# Fitting a helical minibinder to a pyrophosphokinase surface

A protein surface that mixes greasy and charged side chains sets a binder two tasks: cover the greasy ones closely, and leave the charges with a partner or with water. Here that surface belongs to bacterial 2-amino-4-hydroxy-6-hydroxymethyldihydropteridine pyrophosphokinase, an enzyme of folate synthesis. Every structure and outcome below is computed, with no affinity measurement behind it.

Target sequence: MHTVYLSLGSNIGNRKRAMREAIEKIGKEIGPVIRQSSLLETAPWGFESPNMFLNACVCVETDLPPRRLLDATQRIERDMGRLSKSTDGQYHDRIIDIDILLYDAVKVNEPDLQIPHPLMYERDFVMTPLQEVLVEK

Starting binder, 65 residues: SRFDFLKEYSEEEYKKLIRRLMKVRKADKNGIYKVRLPNGEILRLNKAEYLQAKAEVIEYLLAKQ

Computed backbone of the complex, before any changes:
């Protein structure tokens, strides 16, 4: 049993429903969600967009090793994004992004899997909700 | 490590420091981030040191769990 922290983000469609569905799928496919942050609304980072983001973090208990955890988060993203298709077959946008922030006190440094997440410390939309689930009030 | 003094803090002191470090702060005009320690002292850190301090405090908290 491992304690992991995931970052969630959504800026397309019904964002609250997307967050709720993602957390439900995490509970079913990854493991029990033991703590959940508030939803934080933020402006788009790194580009211009009229769409505000909702961001949250969850603390999850899991038996999945890091590689299997990554596979599970990516599957959830694809399953939720496959319903966002244009009529002409253009690229499908994902309605949810799920990033692995922390996995116990473990460090992983592989080309497509880095834990702790290398950019989390600079991102307000990650650090703020992470604090809510990392430290008891 | 420059941050070895973090090992000396109580759990309550760590919680305070984590809350301060988890807030994303802007550097001053000289590129310096100021972090108030539980004892009242203020660390003056460049960007790399600031990010390292966040990482070390979080890593230490996780290791105690």

The binder's first helix lies against target Met127, Gln131 and Val135. Its second meets target Leu102, Tyr121 and Leu134, with salt bridges to Lys107 and Glu122. All changes are in the binder, and each mutant is built on and compared with the reference, the best design so far.

## 1. R19Y + M22Y + L51E + L62A

Binder Arg19 and Met22 both touch target Gln131, Leu51 rests on target Tyr121 and Glu122, and Leu62 covers the patch around target Leu102. The mutant scores below the starting design, and the model cannot place it confidently. Acid beside Glu122 or lost packing at 62 could contribute, but the four changes cannot be separated.

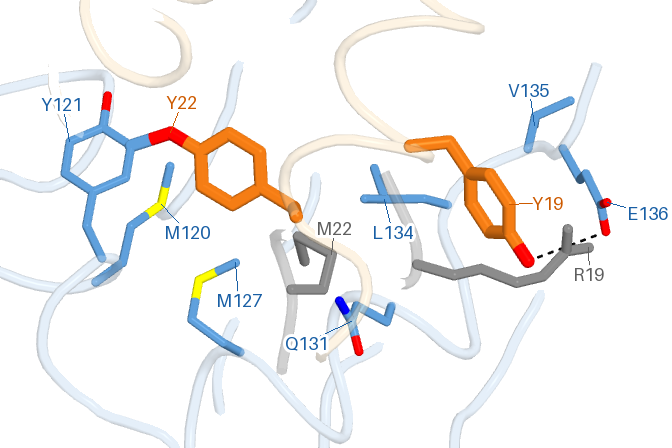
M22Y and R19Y near target Met127, Gln131 and Val135, with old side chains gray, new ones orange and target residues blue. Dashes in these pictures mark polar contacts in a single prediction; the text goes by what most predictions agree on, which may be fewer bonds.

## 2. L21I

Binder Leu21 only grazes target Met127. With this change the design is more likely to bind, by the model, and becomes the reference. Ile21 makes no lasting target contact, so the benefit is probably indirect. Binder Leu62 now reaches target Leu134 and binder Gln65 hydrogen-bonds to target Arg35, while a few other contacts fade.

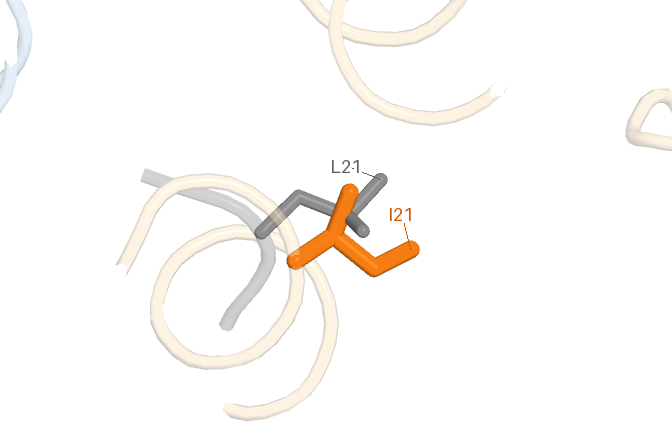
L21I, with no target residue close enough to draw.

## 3. I18E + K47E + L51K + L61M

Binder Lys47 forms a salt bridge with target Glu122, and Leu61 lies on target Leu134; Ile18 and Leu51 touch the target lightly. This mutant scores far below the reference, with no reliable pose. Turning an ion pair into two facing acids is one plausible cause.

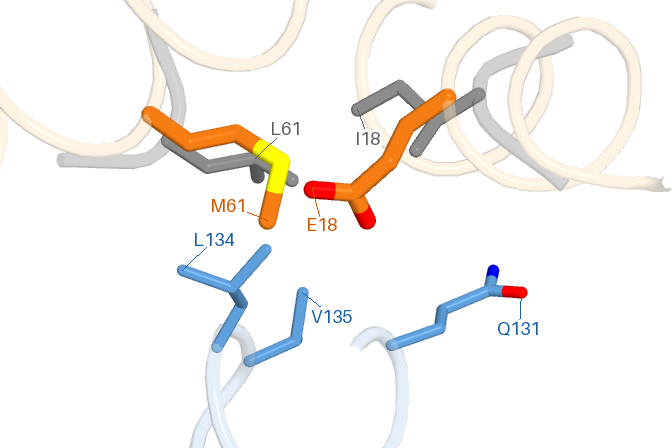
L61M and I18E beside target Gln131, Leu134 and Val135.

## 4. L51A + Q65E

Binder Leu51 brushes target Tyr121 and Glu122, while Gln65 hydrogen-bonds to target Arg35 and the Leu134 backbone. The model finds the mutant less likely to bind and gives no dependable placement. Glutamate lacks glutamine's hydrogen-bond donor and alanine offers little surface; either might matter.

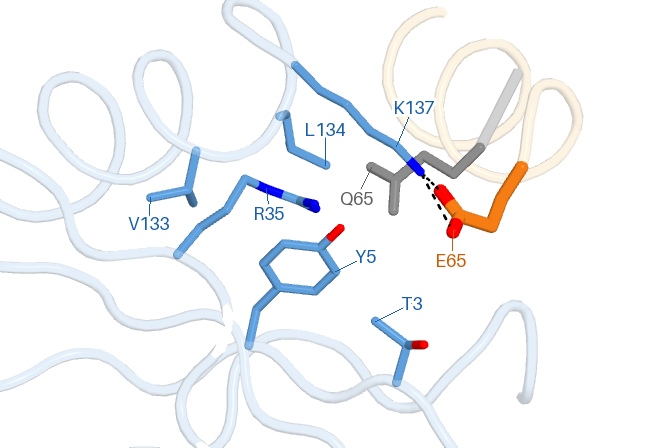
Q65E near target Tyr5, Arg35 and Leu134.

## 5. I18N + A55G + L62V + Q65Y

Binder Ile18 skims target Gln131, Ala55 sits on target Tyr121, and Leu62 and Gln65 both reach target Leu134. The result scores below the reference, its pose uncertain. Glycine tends to loosen a helix and valine has less reach than leucine, so the second helix may fit less well.

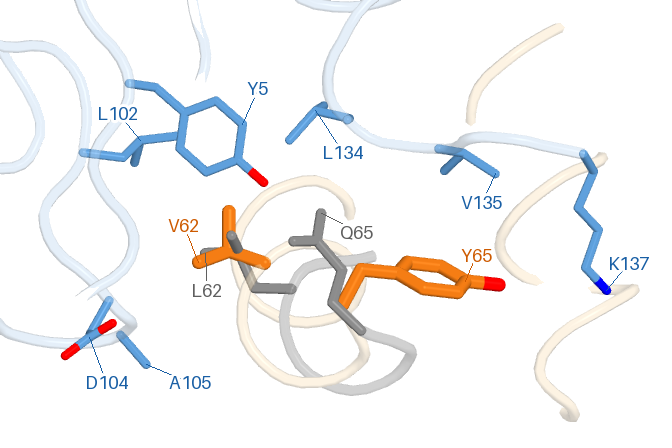
L62V and Q65Y near target Tyr5, Leu102 and Leu134.

## 6. V24T + L51I + I58R

Binder Val24 lies against the target around Asp124, Leu51 grazes target Tyr121, and Ile58 nestles among target Leu102, Tyr121 and Leu134. By the model, binding is far less likely, and no convincing complex emerges. The chief suspect is arginine, which would bring a charge into a greasy cluster.

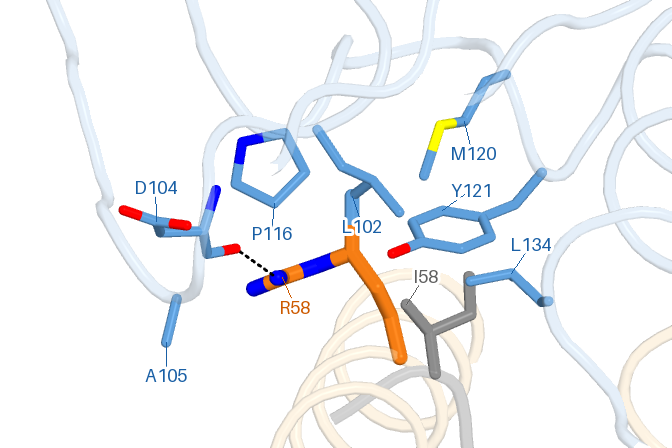
I58R among target Leu102, Tyr121 and Leu134.

## 7. R19Q + I58T + L62R + Q65M

Binder Arg19 touches target Gln131, Ile58 and Leu62 share target Leu102 and Leu134, and Gln65 bonds to target Arg35. The mutant scores below the reference and cannot be positioned with confidence. Two polar replacements on one nonpolar patch may be to blame.

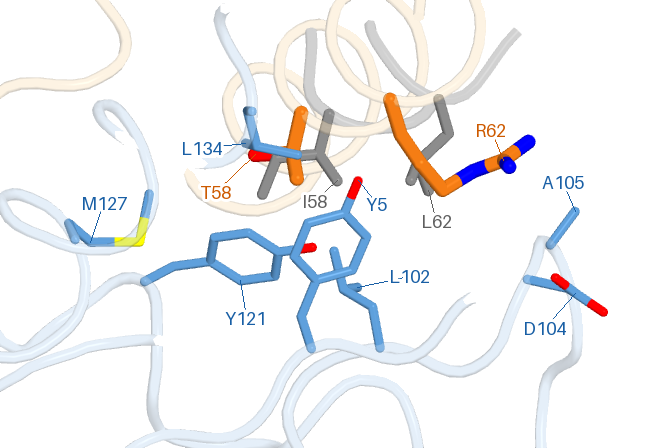
I58T and L62R near target Leu102, Tyr121 and Leu134.

## 8. R19F + K54F

Binder Arg19 leans on target Gln131, and Lys54 on target Tyr121 and Met127. Together these changes make binding far less likely, by the model, and leave the pose unresolved. Rigid rings may not fit where flexible chains did.

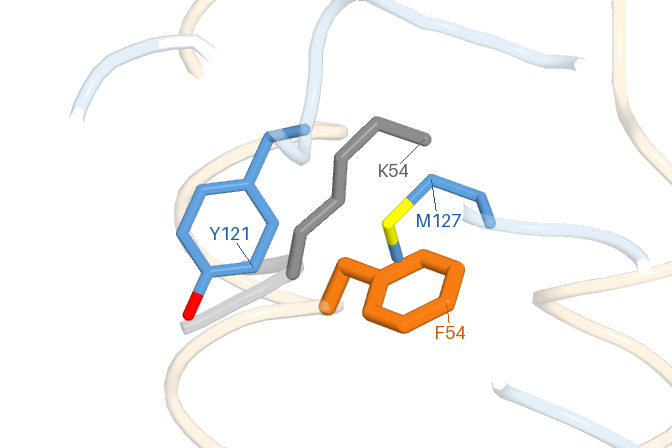
K54F beside target Tyr121 and Met127.

## 9. K54Y + E59A

Binder Lys54 again starts against target Tyr121 and Met127, and Glu59 just reaches target Lys107. This pair scores far below the reference, without a trustworthy pose. A second poor result with a ring at 54 suggests crowding, though losing the acid could also count.

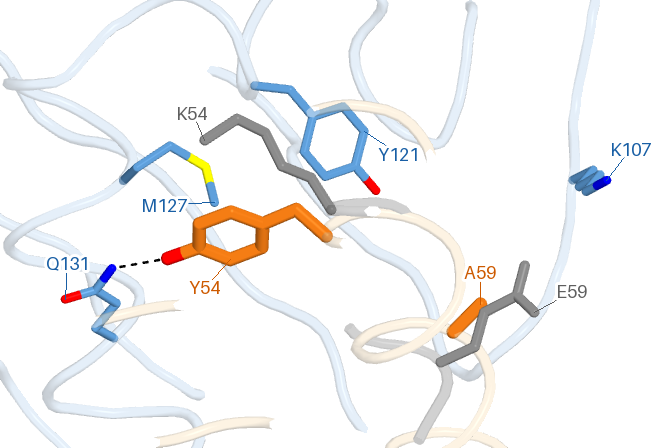
K54Y and E59A near target Lys107, Tyr121 and Met127.

## 10. M22Q

Binder Met22 packs against target Met127 and Gln131. The mutant is less likely to bind, by the model, which no longer settles on a placement. Glutamine is similar in length but polar, so this single change suggests that methionine's nonpolar surface matters.

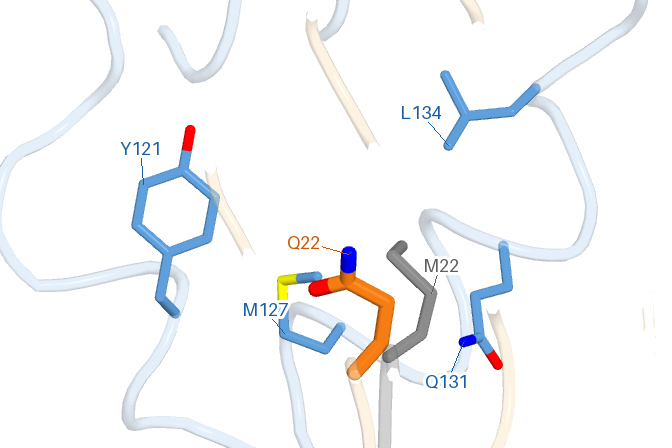
M22Q near target Met127 and Gln131.

## 11. I18L + L51T

Binder Ile18 is only lightly in touch with target Gln131, as Leu51 is with target Tyr121 and Glu122. The mutant scores above the reference and replaces it. Leu18 packs against target Gln131, Leu134 and Val135, and binder Lys15 and Arg19 also engage Val135, although binder Val24 loses contacts. Thr51 remains marginal, so leucine's fit is the likelier, though untested, explanation.

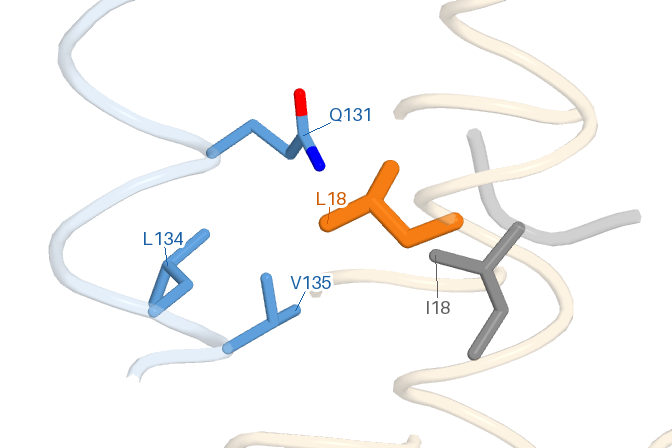
I18L beside target Gln131, Leu134 and Val135.

## 12. E8K + K16E + R20E + A63I

None of these four binder residues holds a steady target contact. The model rates the mutant more likely to bind, and all four changes are kept. The only new contact is a faint one between binder Ile63 and target Ala105, too little to explain the gain clearly.

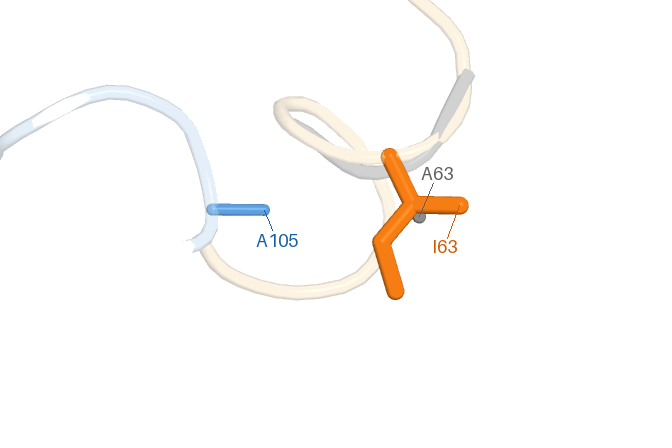
A63I beside target Ala105.

## 13. I58T

Binder Ile58 touches target Leu102, Tyr121, Met127 and Leu134. The mutant scores below the reference. Of those partners Thr58 keeps only Tyr121, and small gains at binder Thr51 and Gln65 do not compensate. Threonine is branched like isoleucine but smaller and polar, and probably leaves the cluster underfilled.

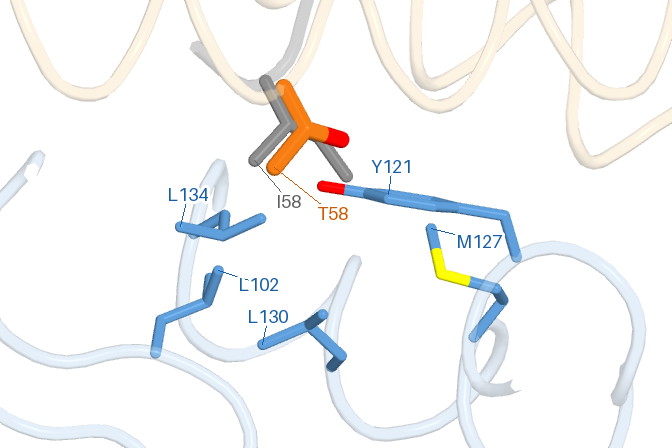
I58T among target Leu102, Tyr121, Met127 and Leu134.

## 14. M22L + I58M

Binder Met22 lies on target Met127 and Gln131, and Ile58 fills the neighboring cluster. Binding becomes far less likely, by the model, with no firm pose. Both replacements are nonpolar, which suggests that shape matters at one or both positions.

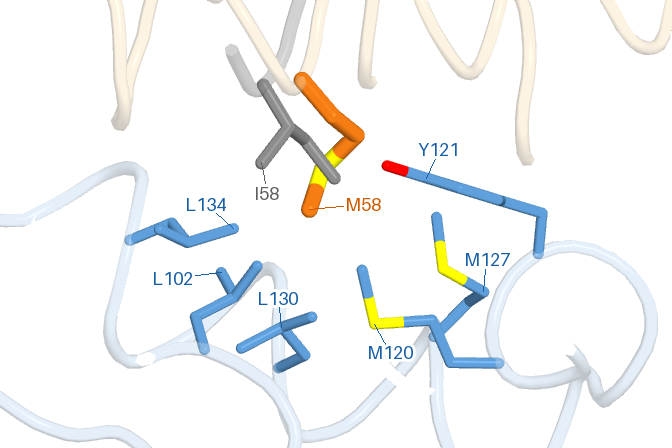
I58M near target Leu102, Tyr121 and Leu134.

## 15. A55L + I58H + Q65E

Binder Ala55 and Ile58 both press on target Tyr121, while Gln65 now merely brushes target Tyr5 and Leu134. The combination scores far below the reference, and its placement is unreliable. A larger residue at 55 and a polar ring at 58 could each disturb the packing around Tyr121.

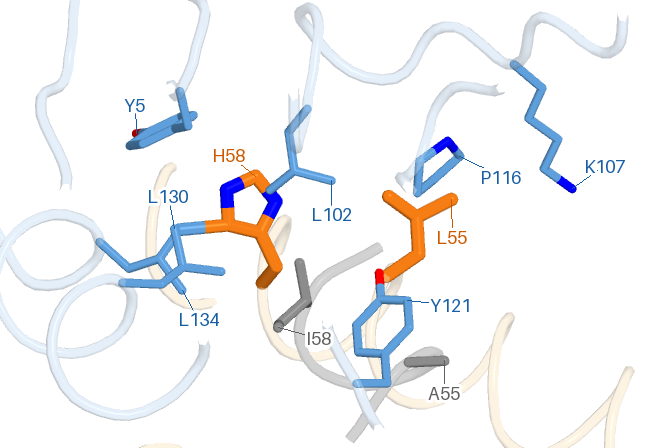
I58H and A55L near target Leu102, Tyr121 and Leu134.

## 16. R25E + I58F

Binder Arg25 grazes target Asp124 and Thr128, and Ile58 occupies the cluster around target Leu102. The model judges this mutant far less likely to bind and finds no secure pose. Glutamate may repel Asp124, and phenylalanine may be too bulky.

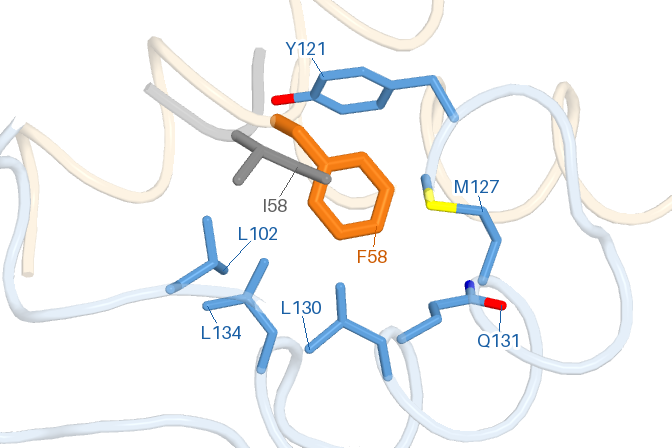
I58F among target Leu102, Tyr121, Met127 and Leu134.

## 17. V24A + K54L + E59D

Binder Val24 has no steady contact by now, Lys54 packs on target Tyr121 and bonds to its backbone, and Glu59 pairs with target Lys107. The mutant scores above the reference and takes its place. Leu54 covers Tyr121 and target Met127, and Asp59 keeps the salt bridge. Binder Arg25 now bonds to the Tyr121 backbone and pairs with target Asp124. Leucine plausibly supplies packing while arginine takes over the polar work, though no change is tested alone.

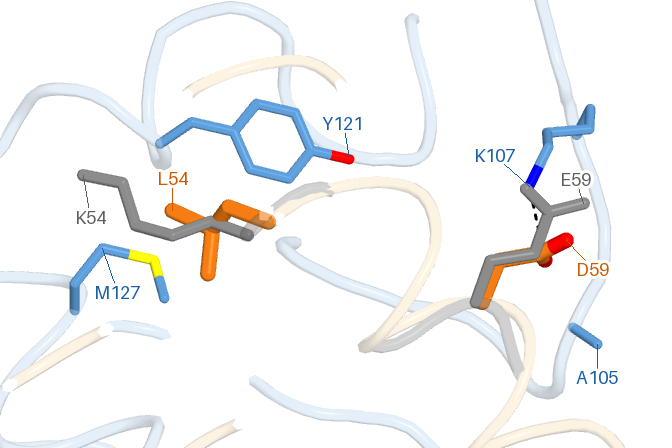
K54L and E59D near target Lys107, Tyr121 and Met127.

## 18. I58L + L61F + Q65N

Binder Ile58 contacts target Leu102, Tyr121 and Leu134; Leu61 grazes Leu134, and Gln65 bonds to its backbone. This mutant scores far below the reference. Leu58 keeps the same partners and Phe61 packs on target Leu134 and Val135, but Asn65 loses contact. Binder Leu18 also leaves Leu134, and binder Arg25 loses its bond to Tyr121 while gaining one to target Thr128. The added ring may shift an interface that already fits.

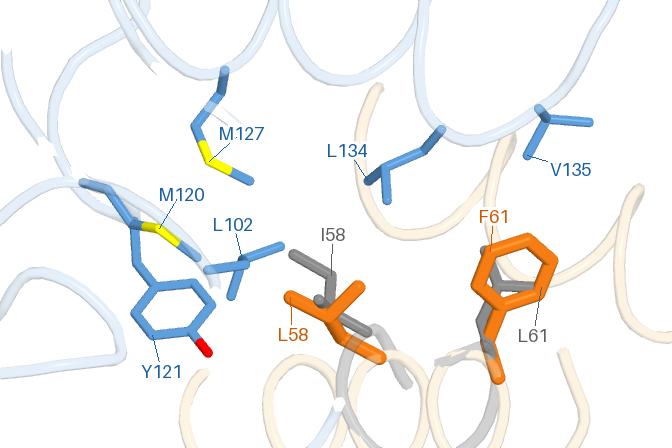
I58L and L61F near target Leu102, Tyr121, Leu134 and Val135.

## 19. R2K + I21M

Neither binder Arg2 nor Ile21 steadily touches the target. By the model, the mutant is more likely to bind, and it becomes the reference. Neither new residue makes a lasting contact, while binder Leu62 leaves target Tyr5 and binder Gln65 loses its backbone bond. The contacts do not explain this gain.

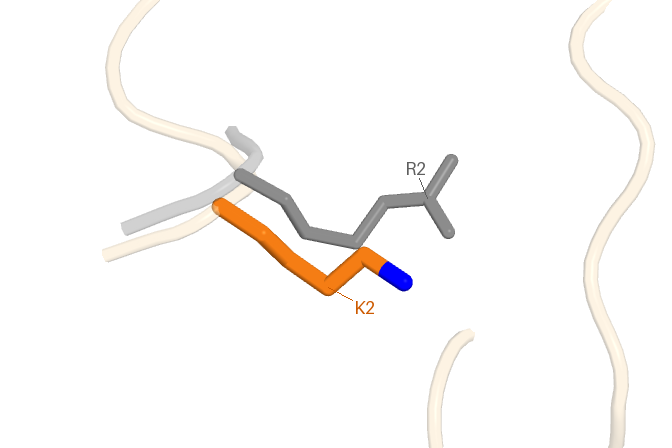
R2K, with no target residue near enough to show.

## What this target wants

Mutant 19 is the best design, scoring far above the start with a confidently predicted interface. It carries R2K + E8K + K16E + I18L + R20E + L21M + V24A + L51T + K54L + E59D + A63I.

Final binder: SKFDFLKKYSEEEYKELLREMMKARKADKNGIYKVRLPNGEILRLNKAEYTQALAEVIDYLLIKQ

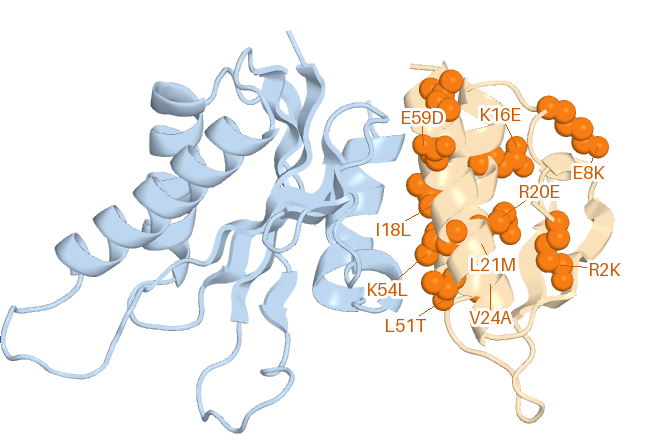
The final complex, with the target pale blue, the binder pale orange and side chains that differ from the start as orange spheres.

The predictions favor a closely fitted nonpolar center. Binder Ile58 sits among target Leu102, Tyr121 and Leu134, and every mutant replacing it scores lower, although only threonine is tested alone. Binder Met22 covers target Met127 and Gln131, Leu18 reaches target Leu134 and Val135, and Leu62 covers target Leu102 and Ala105. Around target Tyr121, the favored arrangement is leucine at binder position 54, with small residues at 51 and 55.

At the rim, the predictions favor complementary charges: binder Arg25 facing target Asp124, and an acid at binder position 59 facing target Lys107. The long chains of binder Lys15 and Arg19 lie on target Val135.

They disfavor polar replacements at binder positions 22 and 58. On weaker evidence from combined changes, they also argue against aromatic rings at 54, 58 or 61, shorter or charged residues at 62, and acids facing the target's own acids.